# Mutating an antibody Fv against bacterial single-stranded DNA-binding protein

Target, bacterial single-stranded DNA-binding protein: MFCQNLCIFSGRLGSDPEVKEFDWGTVLKFGIAVDMPRMDKTTNTWVNETSWANCEFIESKDNFGKGKGKTIRSLRKGDVVHVHTRFQNKDKFITFRVVDIFPEQKPREDSSYDLGGEPRSQRPAV

Starting Fv, with each chain numbered sequentially: VH: EVKLEESGGGLVQPGGSMKLSCVASRFGAIYSTINWVRQSPEKGLEWVAQIDKDGGTIATHYAESVKGRFTISRDDSKSSVYLQMNNLRAEDTGIYYCTGGAFTNWGQGTLVTVSA VL: DIVMTQAAPSVPVTPGESVSISCRSSKSLVDSNGHNALYWFLQRPGQSPQLLIYRASKRESGVPDRFSGSGSGTAFTLRISRVEAEDVGVYYCMQSLELPYTFGAGTKLELK

The two are predicted to dock like this:
């Protein structure tokens, strides 16, 4: 049985991922700031309206610290990611269960032997 | 994978204060739930306090025997959880462990002795 | 508060034998999902507690299959088949249905 429930968006982490442990496994939680530009007719300029998506990734005990879970655990505030998710109602909130996640590569500076980079996040929040 | 380490225990007189630390050093992830559990020969294992973070919301819970005297707190920038213990009594003597929300990972424990 | 009772303070055992450790709760531990909120721990001498069983009957990862849990509601049993020397220590049950979480007094497994 299959129903269409796919939400695709990109954005940057609003905080480091949180780890919530349960007896059966672990839930990794993080928020993504998704910028959606619109034309402000009052100023005739483009502005970003930020929408927040509360994402969760579920790890079973068998998959702990592997694959996508390992990737998520390595993320930090400001990291840019692209996610494929399925939304779910959770009490009074909508949450997005992560199916796939694709972090953006860190910018590479000079190819010299000093590879000191910018901080992971360079994008403004809003 | 998670490594929990308690510190701050020692000898203290009744009525004194002491602050315990629990460091969760692993990959910078923020642990949502940490529990303090203590152990004494007389009472065995006894849950003491819990701190639970859900996004921006922090909830704290205490055993009745320590409510009003103990305060649990966290500093996520240091991957640390603290237990401030005030007005200590002889019955607070024991080994104090920190453990996660699912009780799968436990630190090595830190001994607290409350004695005149 | 939910009272957890382990009636036997110690159980003597010969290596290779099987043993059962009992735990009772003052209230049903069945949660809203139908699971028993019951844990078993082993504490070996000089060590921190080690989780053995969750949900009354599920083995934690890395726990040998000679450990098994059973029971539901208010009565629970931990069974250890073919006891080995490293199984010596104190076994605790704990309920996680509601705060405050509460432990049994422990049952010491001793070699004869």
């Amino acid at each position: 049985m299959f129903c269409q429930n796919l939400c695709i968006f990109s954005g940057r982490l609003g905080s480091d991922p949180e780890v919530k442990e349960f007896d059966w496994g672990t839930v990794l939680k993080f928020g993504i700031a998704v910028d959606m530009p619109r034309m402000d007719k009052t100023t005739n300029t483009w502005v970003n309206e930020t929408s927040w998506a509360n994402c969760e990734f579920i790890e079973s005990k068998d998959n702990f610290g592997k694959g996508k879970g390992k990737t998520i655990r390595s993320l930090r505030k400001g990291d840019v990611v692209h996610v494929h998710t399925r939304f779910q109602n959770k009490d009074k909130f909508i949450t997005f269960r992560v199916v796939d996640i694709f972090p953006e590569q860190k910018p590479r500076e000079d190819s010299s032997y000093d590879l000191g980079g910018e901080p992971r996040s360079q994008r403004p929040a809003v | 994978e998670v490594k929990l380490e308690e510190s701050g225990g020692g000898l203290v007189q009744p009525g004194g204060s002491m602050k315990l630390s629990c460091v969760a050093s692993r990959f910078g992830a923020i642990y949502s739930t940490i529990n303090w559990v203590r152990q004494s020969p007389e009472k065995g294992l006894e849950w003491v306090a819990q701190i639970d973070k859900d996004g921006g919301t922090i909830a704290t819970h205490y055993a009745e025997s320590v409510k009003g005297r103990f305060t649990i707190s966290r500093d996520d920038s240091k991957s640390s959880v603290y237990l401030q213990m005030n007005n200590l009594r002889a019955e607070d003597t024991g080994i104090y462990y920190c453990t996660g929300g699912a009780f799968t990972n436990w630190g090595q424990g830190t001994l607290v002795t409350v004695s005149a | 508060d939910i009272v957890m009772t382990q009636a036997a303070p110690s159980v003597p055992v010969t290596p290779g034998e099987s043993v059962s450790i009992s735990c009772r709760s003052s209230k049903s531990l069945v949660d809203s999902n139908g699971h028993n909120a019951l844990y078993w721990f082993l504490q070996r001498p000089g060590q921190s507690p080690q989780l053995l069983i969750y949900r009354a009957s599920k083995r934690e990862s890395g726990v040998p299959d000679r450990f098994s849990g059973s029971g539901s509601g208010t009565a629970f049993t931990l069974r250890i088949s073919r006891v080995e020397a490293e199984d010596v220590g104190v076994y605790y049950c704990m309920q996680s249905l509601e705060l405050p979480y509460t432990f049994g007094a422990g049952t010491k497994l001793e070699l004869k």

Every structure here, and every gain, loss or tie, is computed rather than measured.

## Mutant 1

Problem: What does light-chain E60A do to predicted binding?

Solution: It gives a poorer predicted binder. Light-chain Glu60, in CDR-L2, forms a salt bridge with target Lys61. Alanine cannot pair with that charge, which probably explains why the mutant has no reliable placement on the target.

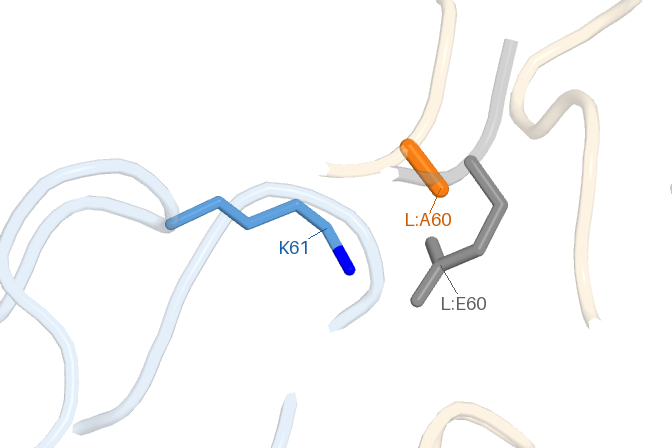
Light-chain E60A beside target Lys61, with the old side chain gray, the new one orange and the target blue. These views use one predicted model apiece and draw its polar contacts as dashes; the text goes by what most predictions agree on, which may be fewer bonds.

## Mutant 2

Problem: How does lengthening an acidic side chain with heavy-chain D54E play out?

Solution: The mutant is a comparable predicted binder, so the parent sequence stays. In CDR-H2, aspartate only grazes target Lys29, whereas glutamate reaches it to form a salt bridge. The contacts do not explain why this brings no gain.

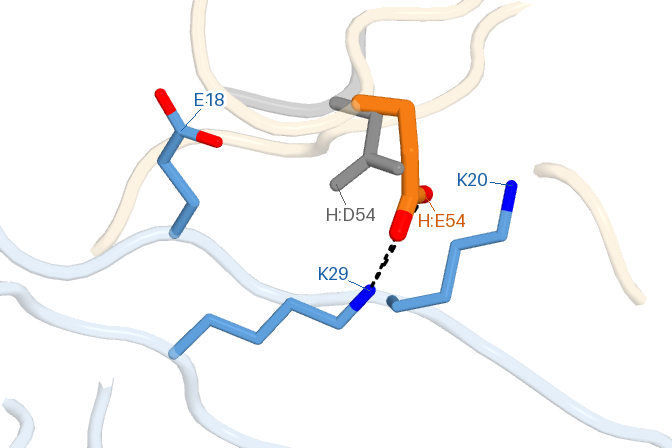
Heavy-chain D54E with target Glu18, Lys20 and Lys29.

## Mutant 3

Problem: What follows from combining heavy-chain G28P and Y31D in CDR-H1?

Solution: A far poorer predicted binder results, without a dependable pose. The original glycine brushes target Asp16 and Arg76, while the tyrosine lies against target Val19 and Glu21, hydrogen-bonding to the latter. Proline may strain the loop and aspartate may repel that glutamate, but their effects cannot be separated.

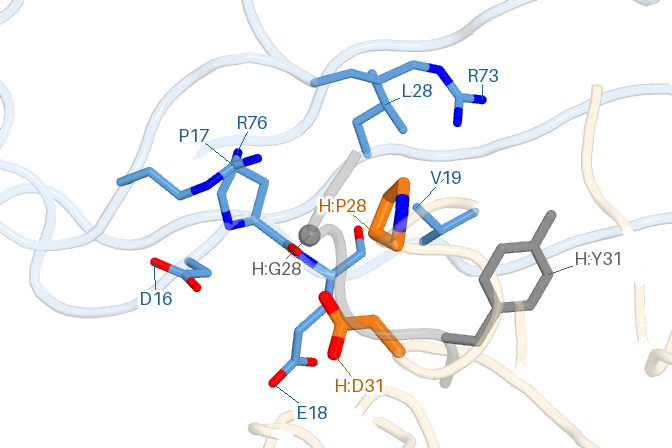
Heavy-chain G28P and Y31D laid onto the parent pose, near target Asp16, Val19 and Arg76.

## Mutant 4

Problem: How does heavy-chain T33A fare together with light-chain R55M?

Solution: This mutant is a much poorer predicted binder. The CDR-H1 threonine hydrogen-bonds to target Lys20, and the CDR-L2 arginine rests against target Trp24 and pairs with target Asp23. The mutations remove both a hydroxyl and a positive charge, and either loss could be why no convincing complex emerges.

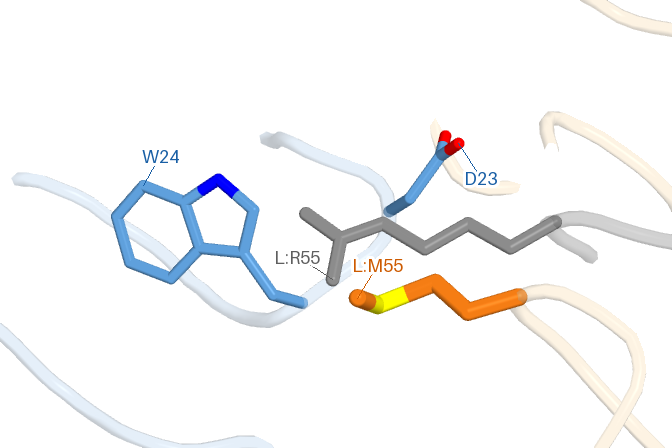
Light-chain R55M with target Asp23 and Trp24.

## Mutant 5

Problem: What is the effect of light-chain Y54L, in the framework?

Solution: The Fv becomes a far poorer predicted binder, with an uncertain pose. Although outside the CDRs, the tyrosine packs against target Asp23 and Lys61. Leucine is hydrophobic but probably cannot reproduce the ring's reach and flat face.

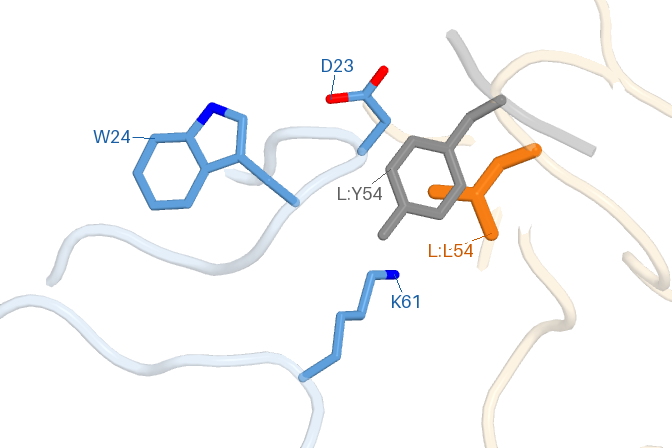
Light-chain Y54L with target Asp23, Trp24 and Lys61.

## Mutant 6

Problem: What happens when heavy-chain I30W enlarges a CDR-H1 side chain?

Solution: The result is a poorer predicted binder that cannot be placed with confidence. The isoleucine sits against target Asp16 and Glu18, while its backbone hydrogen-bonds to the backbone of target Pro17 and Val19. A bulky indole may disturb this close pairing.

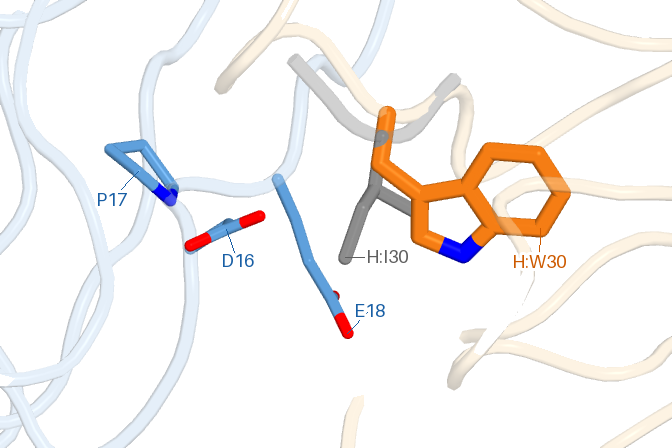
Heavy-chain I30W with target Asp16, Pro17 and Glu18.

## Mutant 7

Problem: How does heavy-chain S32L, also in CDR-H1, compare with the parent sequence?

Solution: It is a better predicted binder and becomes the parent sequence. Serine touches target Lys20 and bonds to the backbone of target Val19 through both its hydroxyl and its own backbone. Leucine keeps the backbone bond and packs across target Glu18, Val19 and Lys20. Charged residues also have nonpolar stems, and covering them plausibly outweighs the lost hydroxyl bond.

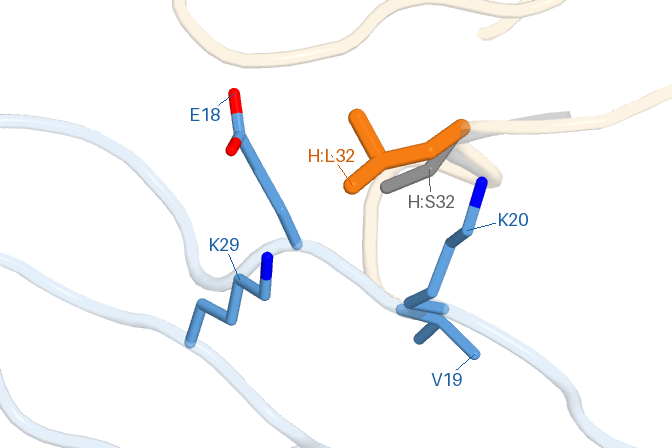
Heavy-chain S32L with target Glu18, Val19, Lys20 and Lys29.

## Mutant 8

Problem: What do heavy-chain G28Y and N105R do to the new parent sequence?

Solution: They make it a much poorer predicted binder, lacking a trustworthy pose. The glycine has no steady target partner, while the CDR-H3 asparagine hydrogen-bonds to target Glu21. Arginine could in principle pair with that acid, but both replacements are larger, and either may crowd the interface.

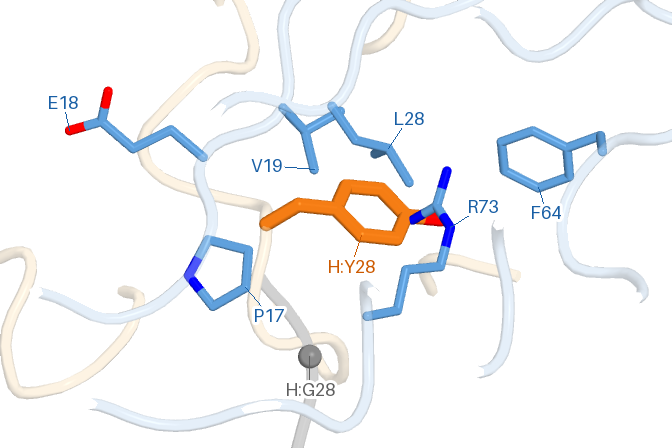
Heavy-chain G28Y laid onto the parent pose, near target Pro17, Val19, Phe64 and Arg73.

## Mutant 9

Problem: What comes of pairing heavy-chain A102T with light-chain E60F?

Solution: The pair yields a far poorer predicted binder. In CDR-H3, threonine retains alanine's packing against target Glu21 and Phe22 and adds hydrogen bonds to target Glu21 and Lys61. The phenylalanine touches target Lys61 and Phe64 but gives up glutamate's salt bridge.

The pose also shifts. Heavy-chain Thr104 and Asn105 gain packing against target Phe64, but heavy-chain Tyr31 and light-chain Arg55 lose theirs against target Glu21 and Asp23, respectively. Light-chain Asp31 ends up near the like-charged target Asp23. Poorer charge pairing may outweigh the new contacts, though neither mutation can be blamed alone.

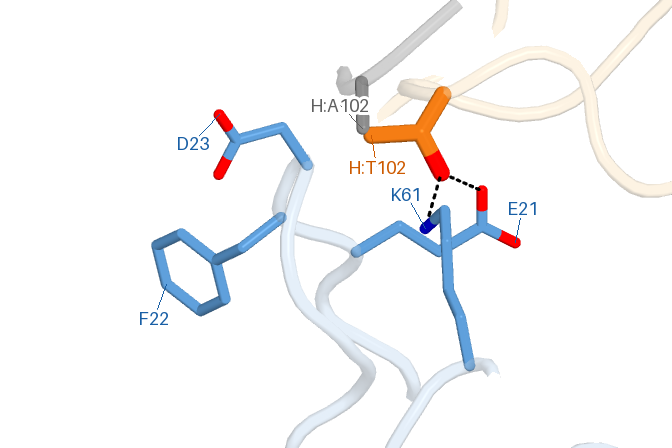
Heavy-chain A102T with target Glu21, Phe22, Asp23 and Lys61.

## Mutant 10

Problem: How do the adjacent heavy-chain mutations A29V and I30N fare?

Solution: A much poorer predicted binder emerges, with no settled placement. The alanine fits against target Pro17, Glu18 and Val19, next to the isoleucine's backbone pairing. Valine adds branching and asparagine replaces nonpolar packing surface with an amide, so either might unsettle this stretch of CDR-H1.

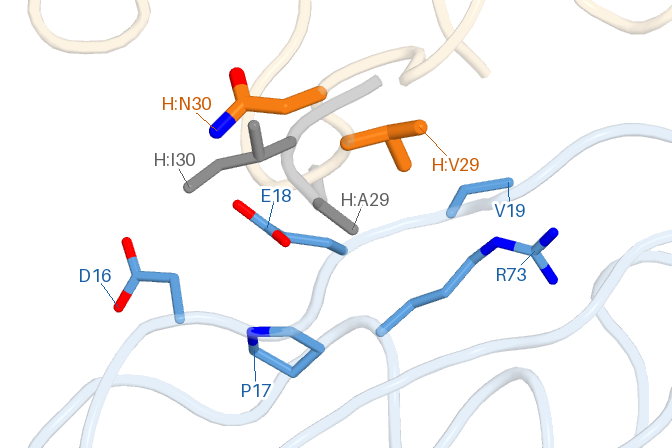
Heavy-chain A29V and I30N with target Asp16 through Val19 and Arg73.

## Mutant 11

Problem: How do the adjacent heavy-chain mutations G28K and A29T fare?

Solution: The mutant is a far better predicted binder, and both mutations join S32L in the parent sequence. Where glycine has no steady contact, lysine lies against target Asp16 and Arg76 and forms a salt bridge with the aspartate. Threonine keeps alanine's contact with target Val19 and trades target Pro17 and Glu18 for Arg73.

Elsewhere, heavy-chain Val2 meets target Phe64, heavy-chain Phe27 meets target Arg73, and light-chain Ser61 hydrogen-bonds to target Asp62, while heavy-chain Gly101 loses its backbone bond to target Glu21. The new charge pair and wider packing probably help, but this mutant cannot divide the credit.

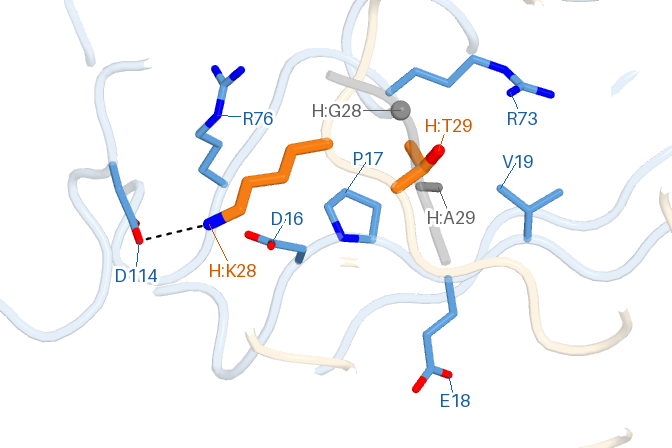
Heavy-chain G28K and A29T with target Asp16, Val19, Arg73 and Arg76.

## Mutant 12

Problem: What does heavy-chain T29I do to this parent sequence?

Solution: It produces a far poorer predicted binder with no reliable pose. The threonine nestles against target Val19 and Arg73. Isoleucine is similarly branched but larger and without a hydroxyl, suggesting limited room or a preference for some polarity.

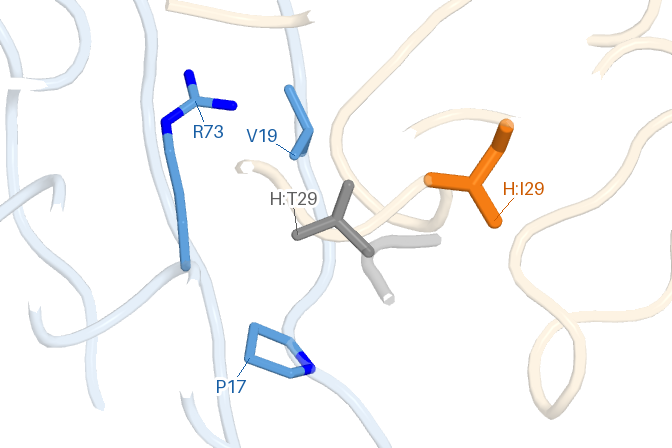
Heavy-chain T29I laid onto the parent pose, near target Pro17, Val19 and Arg73.

## Mutant 13

Problem: What happens when heavy-chain K28G restores the starting glycine?

Solution: The reversion is a much poorer predicted binder. The salt bridge to target Asp16 disappears, and glycine only skims target Asp16, Pro17 and Arg120. Heavy-chain Val2 loses target Phe64, and heavy-chain Phe27 and Thr29 lose target Arg73. Heavy-chain Lys53 gains a salt bridge to target Glu18, but heavy-chain Asp76 also approaches that acid. This isolates the lysine as important alongside heavy-chain Thr29, perhaps because it holds the loop in position.

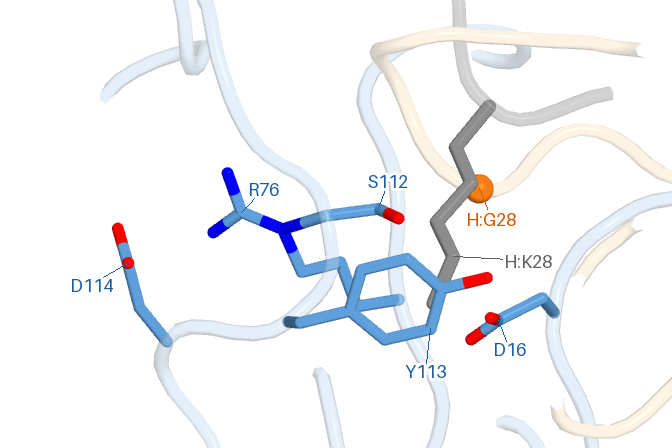
Heavy-chain K28G with target Asp16, Arg76 and Ser112 through Asp114.

## Mutant 14

Problem: What is the effect of heavy-chain F27H with Y31I?

Solution: Together they give a poorer predicted binder. The phenylalanine lies against target Lys70 and Arg73, whereas histidine finds no lasting contact. The tyrosine covers target Val19 and Glu21, which isoleucine hardly reaches. Some contacts form elsewhere, but heavy-chain Val2 leaves target Phe64 and heavy-chain Asn105 loses its bond to target Glu21. Lost aromatic packing at either position may be responsible.

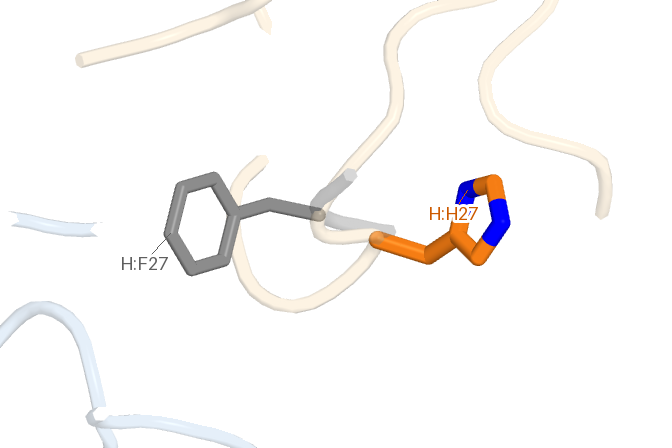
Heavy-chain F27H, with the old binder laid onto the new pose and no target residue close enough to draw.

## Mutant 15

Problem: How does heavy-chain L32D compare with the parent sequence?

Solution: It is a far poorer predicted binder, and its placement is uncertain. Leucine spans target Glu18, Val19 and Lys20. Aspartate offers less nonpolar surface and may repel the glutamate, despite the lysine nearby.

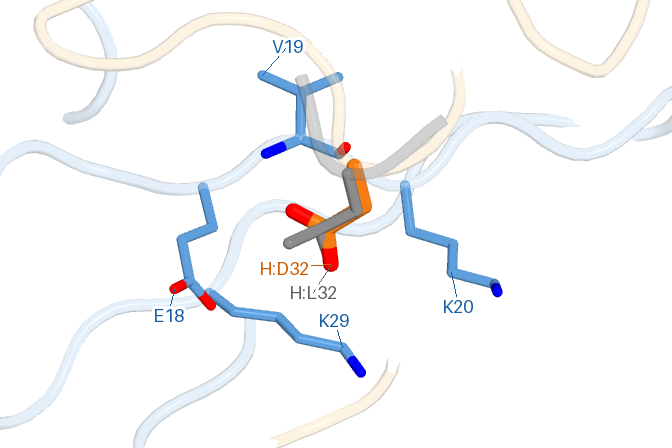
Heavy-chain L32D laid onto the parent pose, near target Glu18, Val19, Lys20 and Lys29.

## The final design and the target's preferences

Mutant 11, carrying heavy-chain G28K, A29T and S32L, is the best overall. It is a far better predicted binder than the starting Fv, with a confidently modelled interface.

Final sequence: VH: EVKLEESGGGLVQPGGSMKLSCVASRFKTIYLTINWVRQSPEKGLEWVAQIDKDGGTIATHYAESVKGRFTISRDDSKSSVYLQMNNLRAEDTGIYYCTGGAFTNWGQGTLVTVSA VL: DIVMTQAAPSVPVTPGESVSISCRSSKSLVDSNGHNALYWFLQRPGQSPQLLIYRASKRESGVPDRFSGSGSGTAFTLRISRVEAEDVGVYYCMQSLELPYTFGAGTKLELK

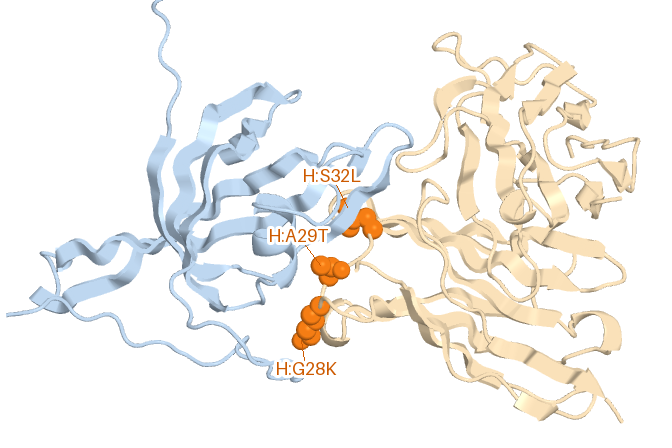
The final complex, with the target pale blue, the binder pale orange and heavy-chain G28K, A29T and S32L as orange spheres.

The predictions favor a CDR-H1 that runs along target Asp16 to Glu21, held by backbone hydrogen bonds from heavy-chain positions 30 and 32. On the heavy chain, they favor lysine at 28 to pair with target Asp16, compact threonine at 29, and isoleucine at 30 and leucine at 32 for packing. Aromatic heavy-chain Phe27 and Tyr31 also look useful, though they are changed only in double mutants.

On the light chain, the predictions favor the ring of Tyr54 and the charge of Glu60 against target Lys61. Salt bridges from light-chain Arg55 to target Asp23 and from heavy-chain Asp52 to target Lys20 persist in the final model, but neither is tested alone.

The predictions disfavor extra bulk at heavy-chain 29 or 30, aspartate at heavy-chain 32, and removal of the charges facing target Asp16 and Lys61. An added salt bridge or hydrogen bond does not by itself guarantee a better predicted binder.